# Nanobody substitutions against an HTH iclR-type domain-containing protein

The target was an HTH iclR-type domain-containing protein from unclassified Elusimicrobiota.

Target sequence: MPMRMPAPQERNPFADSASMLLRVALSSPDKAWGIRELSRMAGTSPALTILSLRQLQRIGLASRESPTEARFLYPIQLLRDWAAWYAMKPVKYYRFSIDGVTDPNAILNLLSKGRVRLPGPWALTCMAGASLAAPYATFSEVHIHLPRADRIRRSWQDVLRLIPDRLGPIHLIQPYYADSGLYGAQVIRKLPVVSEIQLYLDCYRYPVRGREQAEHILSRVLMPRWRDAR

Starting nanobody, numbered sequentially along the chain: EVQLVESGGGLVQPGGSLTLSCAASGFIFEFYYMAWYRQAPGKKRELVAGIDYDGDTKYMDSVKGRFTISRDNAKNSVYLQMNSLRAEDTAVYYCAAGFLKRREPAYWGQGTLVTVSS

Here is the predicted structure of the unmutated complex.
């Protein structure tokens, strides 16, 4: 069976499919992971799993404890390196307003009311998502992680009566992480919100106080959770 | 914590019917494809039927037309209606869940035994 050799950028451990390994591993960053277990939990092939671990090992962020086990060494540094890399990726989005609706909290209420009629999968991310999961900075815009935005945004426009608006507060994001960005999503106050890992990544790149919000998520939510998981 | 709990297995005569149920908790159910696998003694575990979050289904060839997978997102549940049962359908049936388009399920139930015997 011939194997396709991946392009150099496809060997990046932060790429969409490979990032599943990081998302799984950062749920328990001090754990020695069975490699078959990690592959199964992340839904990645054994080949991709081993390749990604080698890439992380080369940069000092993972080690092979044995042929069957691996550890992720510096989880804070891993997350910051990931966020720095992710910040350089272009973001595709569709921007809207709703007539007569200027309060960002009113937008969240409309999302909650319309949730059953809004085709998905989808979740809140960035500053508005962070306002639910780890409140710190205020938010003025609402960002929705919507992997199928190209296909389903018109249904969203119909349900919420969205008006295309280059200056509007509502962003429907076609994410770089179409396959992995919703992993670990949670429900908070009846709204789906991306994981704190994805919140960190999206907030880190947001220009107005996004870095501060991301570091708040790390210190207030992720680090305590990691300590408690020991 | 993720839980998948199967029910509905039992002893049935050839030509009979059973409905398997799987109740899921601990994740946003509509973000996951759901599947039924089975394993007979001494054999590899095999995919029987799957249903993705859009409701699209797939079946192994030997069960097409006899088995129907369905899901109820409001109840966080997936079902396998098994009709025209045959002796070769005897197995432990496992509910499984995988995130979105992942190739392999991450979560598995404990299984429910189906025995098709005269």
């Amino acid at each position: 069976m011939p194997m396709r050799m991946p392009a150099p950028q496809e060997r990046n451990p932060f790429a969409d499919s490979a990032s599943m390994l990081l998302r799984v591993a950062l749920s328990s960053p001090d754990k020695a992971w069975g490699i078959r277990e990690l592959s199964r939990m992340a839904g990645t092939s054994p080949a991709l799993t081993i390749l990604s671990l080698r890439q992380l090992q080369r940069i000092g962020l993972a080690s092979r404890e044995s042929p069957t086990e691996a550890r992720f060494l510096y989880p804070i540094q891993l997350l910051r390196d990931w966020a720095a890399w992710y910040a350089m990726k272009p973001v595709k989005y569709y921007r809207f307003s709703i007539d007569g609706v200027t309060d960002p909290n009113a937008i969240l209420n409309l999302l909650s009311k319309g949730r059953v009629r809004l085709p998905g999968p989808w979740a809140l991310t960035c500053m508005a998502g962070a306002s639910l999961a780890a409140p710190y900075a205020t938010f003025s815009e609402v960002h929705i992680h919507l992997p199928r935005a190209d296909r389903i945004r018109r249904s969203w426009q119909d349900v919420l009566r969205l008006i295309p608006d280059r200056l509007g507060p509502i962003h429907l994001i076609q994410p770089y992480y179409a396959d992995s960005g919703l992993y670990g999503a949670q429900v908070i106050r009846k709204l789906p919100v991306v994981s704190e890992i994805q919140l960190y990544l999206d907030c880190y790149r947001y220009p107005v106080r996004g870095r501060e919000q991301a570091e708040h998520i790390l210190s207030r939510v992720l680090m305590p959770r990691w300590r408690d998981a020991r | 914590e993720v839980q998948l709990v199967e029910s509905g297995g039992g002893l049935v005569q050839p030509g009979g019917s059973l409905t398997l149920s799987c109740a899921a908790s601990g994740f946003i159910f509509e973000f996951y494809y759901m599947a039924w696998y089975r394993q007979a003694p001494g054999k590899k575990r095999e995919l029987v039927a799957g249903i993705d979050y859009d409701g699209d289904t797939k079946y192994m060839d030997s069960v097409k037309g006899r088995f129907t997978i369905s899901r109820d997102n409001a109840k966080n549940s997936v079902y396998l209606q098994m009709n025209s049962l045959r002796a070769e359908d005897t197995a432990v049936y496992y509910c499984a869940a995988g995130f979105l388009k992942r190739r392999e399920p991450a979560y598995w139930g404990q299984g429910t035994l189906v025995t098709v015997s005269s």

All structures and effects were computed rather than measured, with outcomes reflecting how a structure prediction model rated each interface.

## 1. p.Leu100His

The binder substitution p.Leu100His, in CDR3, ranked lower than the starting design. Leu100 had only grazed the target's Pro121 and Asp179, yet with histidine the nanobody could not be placed confidently. A polar ring may suit this spot less well than an aliphatic chain, though such light contacts explained little.

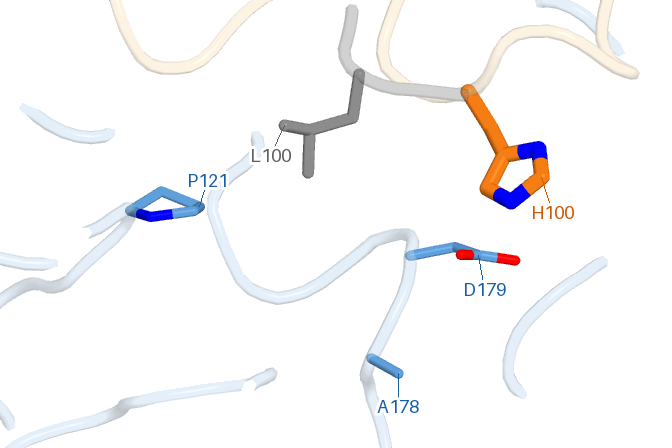
The p.Leu100His substitution, with the old side chain in gray, the new one in orange and target residues Pro121, Ala178 and Asp179 in blue. Throughout, dashed lines are the polar contacts of just the one model drawn; only those that persist from model to model count as bonds in the text.

## 2. p.Phe31Met and p.Phe99Arg

Predicted affinity was far lower with p.Phe31Met in CDR1 and p.Phe99Arg in CDR3. In the starting design, Phe31 lay against the target's Pro121, Leu182 and Ala185, and Phe99 against its Met20, Leu182 and Tyr183. The variant had no reliable pose. Removing both rings from this hydrophobic surface was the likely cause, but their contributions could not be separated.

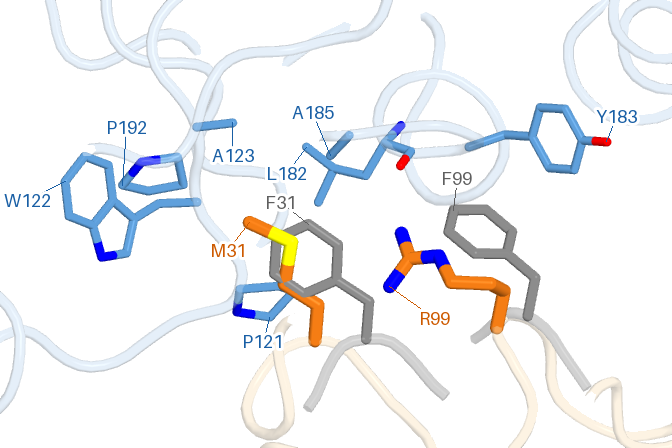
The p.Phe31Met and p.Phe99Arg pair, with target residues including Pro121, Leu182, Tyr183 and Ala185.

## 3. p.Asp54Glu

In CDR2, p.Asp54Glu ranked higher than the start and became the best design so far. Asp54 already formed a salt bridge with the target's Arg148. Glutamate kept that bridge and also packed against the arginine. Its extra methylene probably supplied useful reach and contact surface while preserving the negative charge.

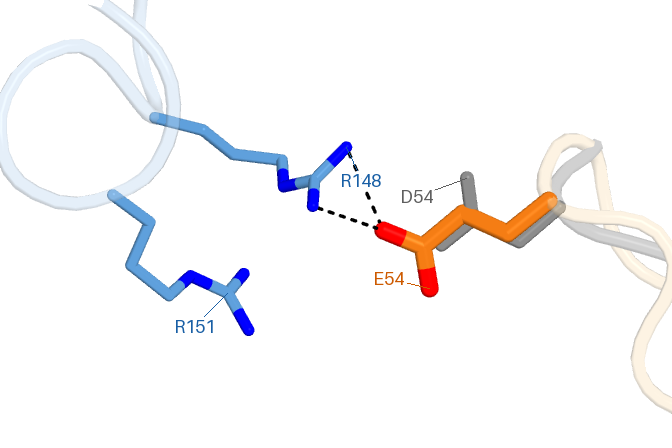
The p.Asp54Glu substitution beside target residues Arg148 and Arg151.

## 4. p.Ala106Ser

Adding p.Ala106Ser in CDR3 gave lower predicted affinity than the Glu54 design. There, Ala106 made only glancing contact with the target's Arg40 and Met41, and serine held no consistent contact at all. A hydroxyl may have been better satisfied by water than beside the methionine.

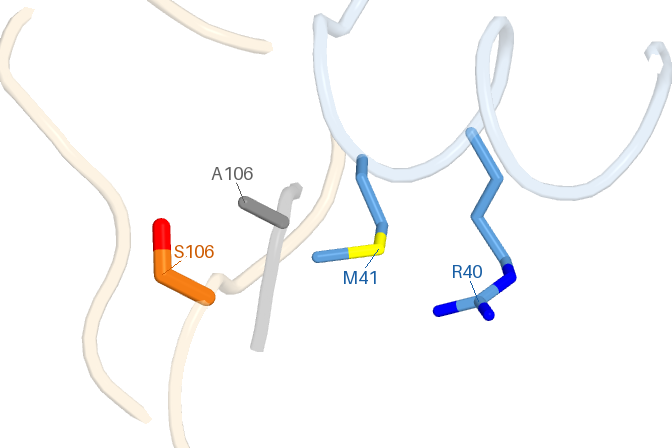
Target residues Arg40 and Met41 near p.Ala106Ser.

## 5. p.Phe99Arg

On its own, p.Phe99Arg ranked far lower than the best design so far. The phenyl ring had rested on the target's Met20, Leu182 and Tyr183, and with arginine no convincing arrangement emerged. This substitution was therefore damaging even with the binder's Phe31 intact, presumably because a charge is costly to bury against nonpolar side chains.

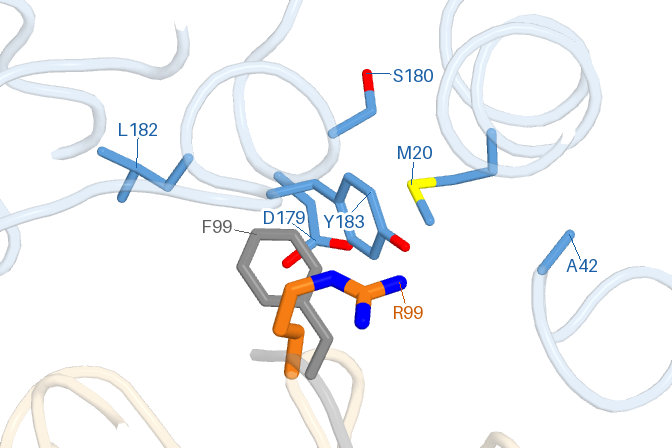
The p.Phe99Arg substitution among target residues including Met20, Leu182 and Tyr183.

## 6. p.Glu54Gln and p.Phe99Met

Together, p.Glu54Gln and p.Phe99Met made predicted affinity much lower. Glutamine removed the charge that had paired with the target's Arg148, while methionine put a flexible chain where the ring had met its Met20, Leu182 and Tyr183. The nanobody's placement became uncertain, and either loss, or both, could have been responsible.

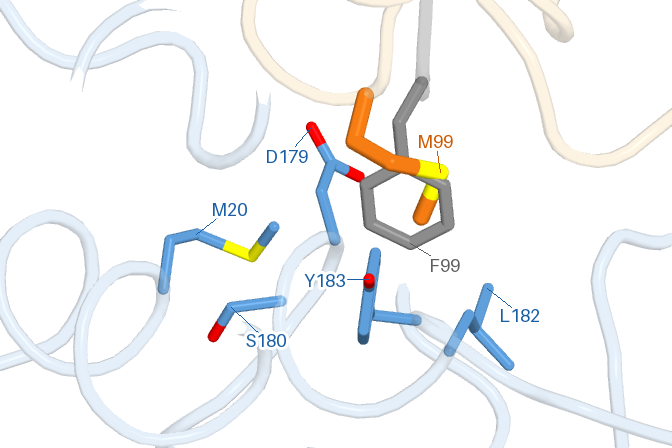
The p.Phe99Met substitution, with target residues including Met20, Leu182 and Tyr183.

## 7. p.Phe31Asp

The p.Phe31Asp variant ranked far lower than the best design so far. Phe31 had covered the target's Pro121, Leu182 and Ala185, and the aspartate variant yielded no trustworthy pose. None of those side chains can compensate for a buried carboxylate, so the substitution probably added a desolvation cost to the loss of packing.

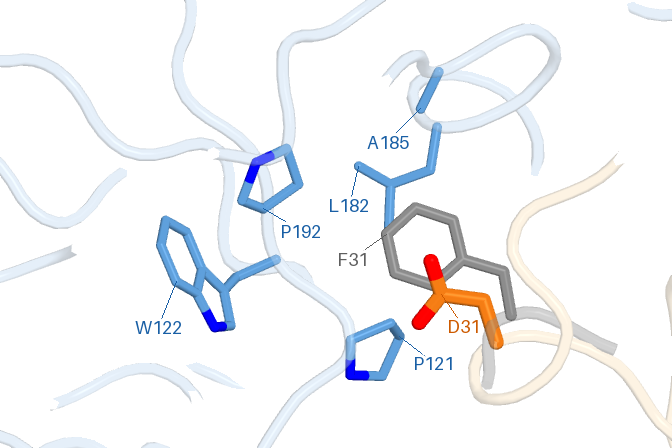
The p.Phe31Asp variant laid onto the earlier design's pose, with target residues including Pro121, Leu182 and Ala185.

## 8. p.Phe31Leu and p.Leu100Ile

Combining p.Phe31Leu with p.Leu100Ile left predicted affinity far lower. In the Glu54 design, Leu100 packed against the target's Pro121 and Asp179, sharing the proline with the binder's Phe31. Both replacements were hydrophobic, yet the complex could not be modelled with confidence. Shape evidently could matter too, whether through the missing ring at 31, the β-branch at 100, or both.

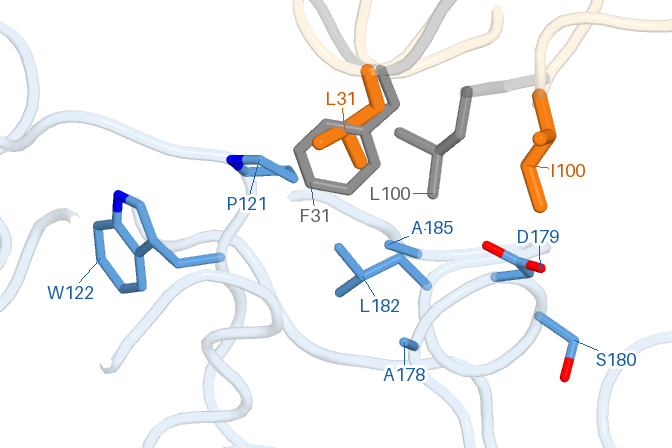
The p.Phe31Leu and p.Leu100Ile pair, with target residues including Pro121, Asp179, Leu182 and Ala185.

## 9. p.Leu100Met and p.Lys101Arg

With p.Leu100Met and p.Lys101Arg in CDR3, predicted affinity was higher, and both were carried forward alongside Glu54. Met100 retained leucine's packing against the target's Pro121 and Asp179. Lys101 had lacked a stable partner, whereas Arg101 formed a salt bridge with that same Asp179.

Arginine's longer reach and broad guanidinium group suit a carboxylate, making the bridge a plausible explanation. Neither substitution was tested alone, however, so the gain belonged to the pair.

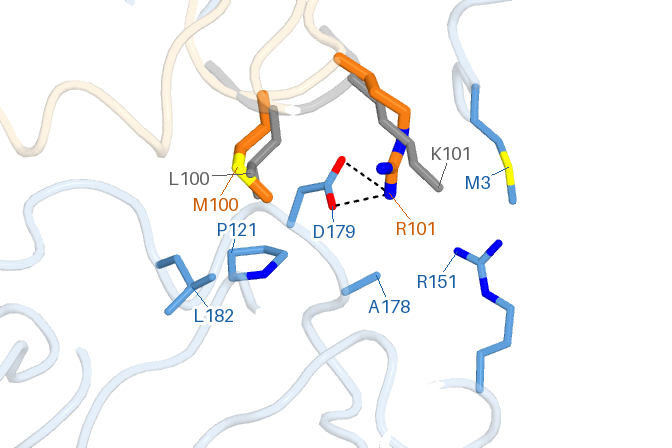
The p.Leu100Met and p.Lys101Arg pair, with target residues including Pro121 and Asp179.

## 10. p.Glu104Ile

Further along CDR3, p.Glu104Ile ranked higher and joined the best design so far. Glu104 had merely brushed the target's Arg40, without forming a salt bridge. Isoleucine settled against the target's Gly43 instead. Glycine leaves its backbone accessible, and a nonpolar side chain probably used that surface better than an unpaired carboxylate could.

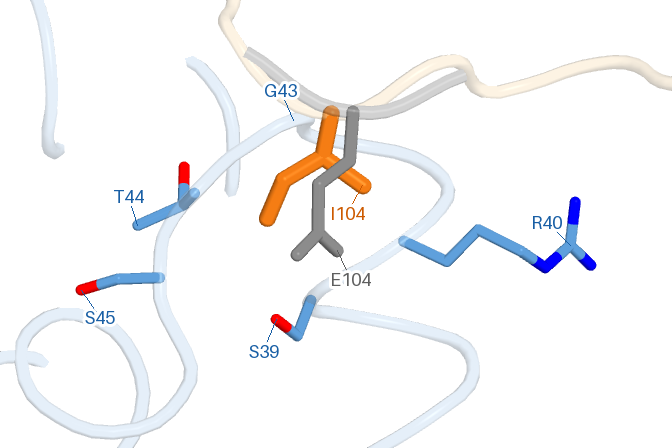
The p.Glu104Ile substitution, with target residues including Arg40 and Gly43.

## 11. p.Ala106Val

Predicted affinity was lower after p.Ala106Val. In the best design so far, Ala106 packed against the target's Met41 and hydrogen-bonded through its own backbone to the target's Arg40. Valine kept the packing but lost the bond, and the binder's Ile104 came off the target's Gly43. The branched side chain may have nudged this stretch of loop out of position.

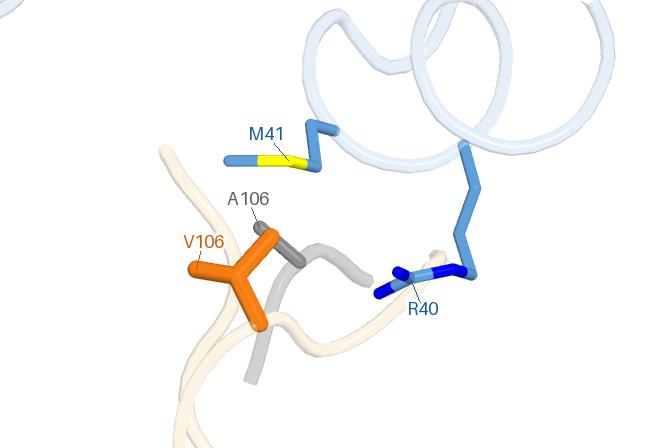
The p.Ala106Val substitution beside target residues Arg40 and Met41.

## 12. p.Arg102Asn

The CDR3 variant p.Arg102Asn ranked about level with the best design so far and was not kept. Arg102 had hydrogen-bonded to the target's Ser17 and lain against its Met20 and Gly43. Asparagine retained only the Gly43 contact but gained a hydrogen bond to the target backbone at Arg40, while the binder's Ile104 lost its packing on Gly43. The gains and losses may have roughly cancelled.

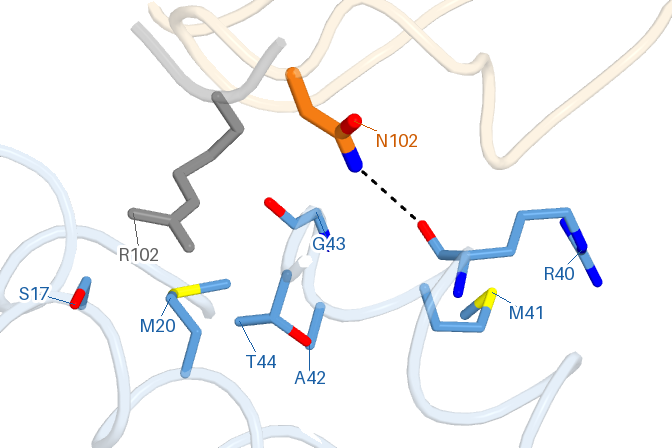
The p.Arg102Asn substitution among target residues including Ser17, Met20, Arg40 and Gly43.

## 13. p.Ala106Trp

Introducing p.Ala106Trp gave far lower predicted affinity. Tryptophan abandoned alanine's contacts with the target's Arg40 and Met41 and reached its Met20 and Tyr183, both partners of the binder's Phe99. Phe99 in turn lost Met20, and the binder's Ile104 lost the target's Gly43. The bulky indole seemed to make its contacts at the expense of more useful ones.

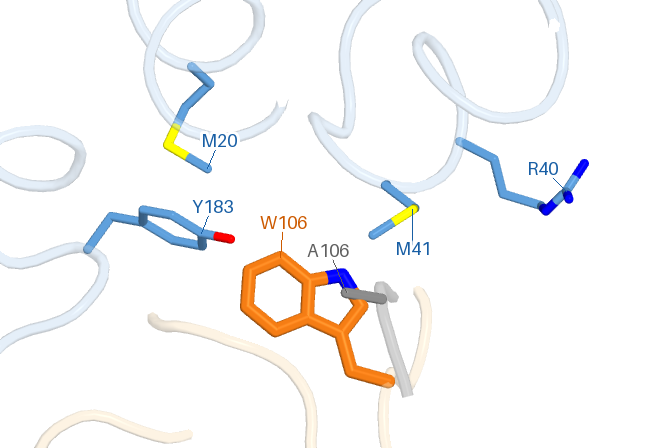
Target residues Met20, Arg40, Met41 and Tyr183 around p.Ala106Trp.

## 14. p.Phe99Tyr and p.Pro105Ala

The variant carrying p.Phe99Tyr and p.Pro105Ala ranked lower than the best design so far. Tyr99 still packed against the target's Met20, Leu182 and Tyr183, and it added hydrogen bonds to the target backbone at Asp179, Leu182 and Tyr183. Binder position 105 only skimmed the target's Arg40, whether proline or alanine.

Contacts around the target's Asp179 changed, however: binder residues 99 and 100 stopped packing against it, and its salt bridge passed from Arg101 to Arg102. That rearrangement, or a looser loop without proline, may have outweighed the new hydrogen bonds.

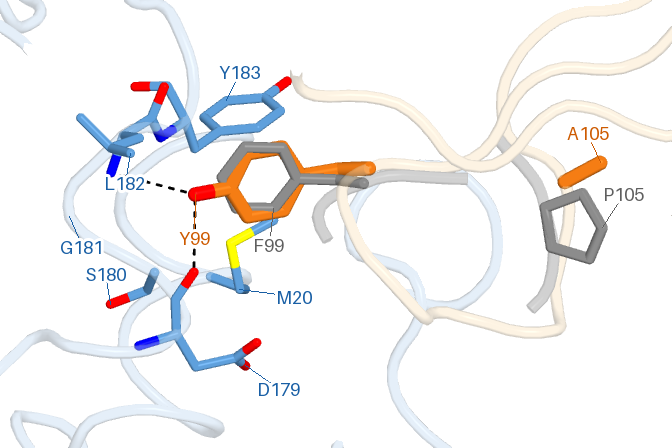
The p.Phe99Tyr and p.Pro105Ala pair, with target residues including Met20, Asp179, Leu182 and Tyr183.

## 15. p.Phe99Ile

With p.Phe99Ile, predicted affinity was much lower. Isoleucine still touched the target's Met20, Leu182 and Tyr183, though not Asp179, and the nanobody shifted. Its Met100 moved from the target's Pro121 to Met20 and Ser180, its Arg102 stopped packing against Met20 and Gly43, and its Tyr53 gained a hydrogen bond to Asp179. A shorter, branched side chain apparently could not hold the orientation that the flat ring had supported.

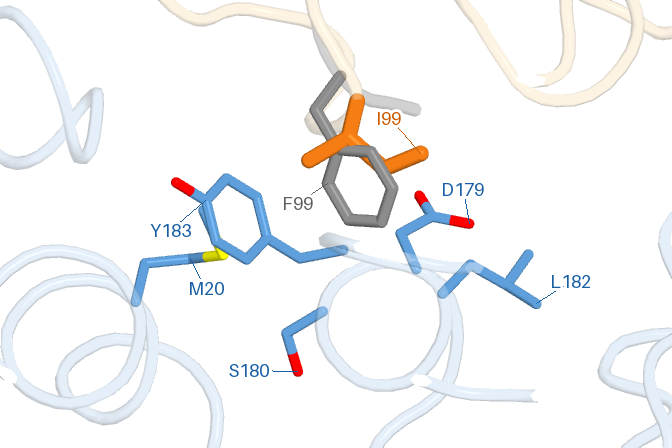
The p.Phe99Ile substitution, with target residues including Met20, Asp179, Leu182 and Tyr183.

## The final design and what the target wants

The best design overall was variant 10, carrying p.Asp54Glu, p.Leu100Met, p.Lys101Arg and p.Glu104Ile. It ranked far higher than the start, and its interface was predicted with confidence.

Final sequence: EVQLVESGGGLVQPGGSLTLSCAASGFIFEFYYMAWYRQAPGKKRELVAGIDYEGDTKYMDSVKGRFTISRDNAKNSVYLQMNSLRAEDTAVYYCAAGFMRRRIPAYWGQGTLVTVSS

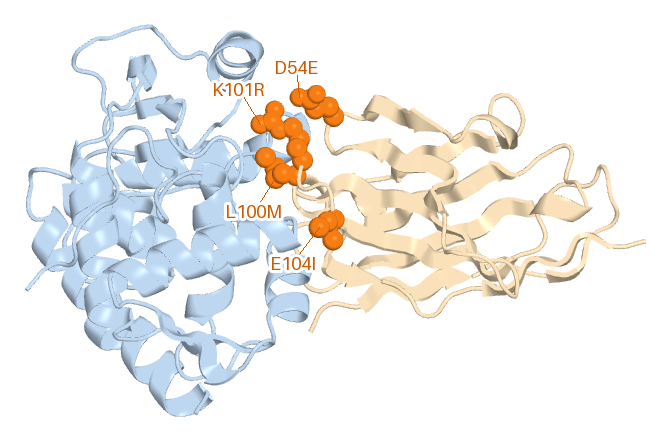
The final complex, with the target in pale blue, the binder in pale orange and side chains that differ from the start as orange spheres.

The predictions favored phenylalanine at binder positions 31 and 99, covering the target's hydrophobic surface around Leu182. Charged partners flanked these rings: Glu54 for the target's Arg148 and Arg151, and Arg101, introduced with the flexible, nonpolar Met100, for its Asp179. Near the target's Arg40 to Gly43, the preference was for nonpolar isoleucine at 104 and small alanine at 106, while 102 accepted arginine or asparagine.

Several untested binder residues also contributed contacts. Ile28 lay against the target's Ala185 to Val187, Glu30 paired with its Arg115, Tyr53 touched its Pro121, and Tyr107 met its Met41.

The predictions argued against aspartate at 31, arginine or isoleucine at 99, histidine at 100 and larger side chains at 106. They favored keeping both phenyl rings in place and adding contacts around them without displacing those already made.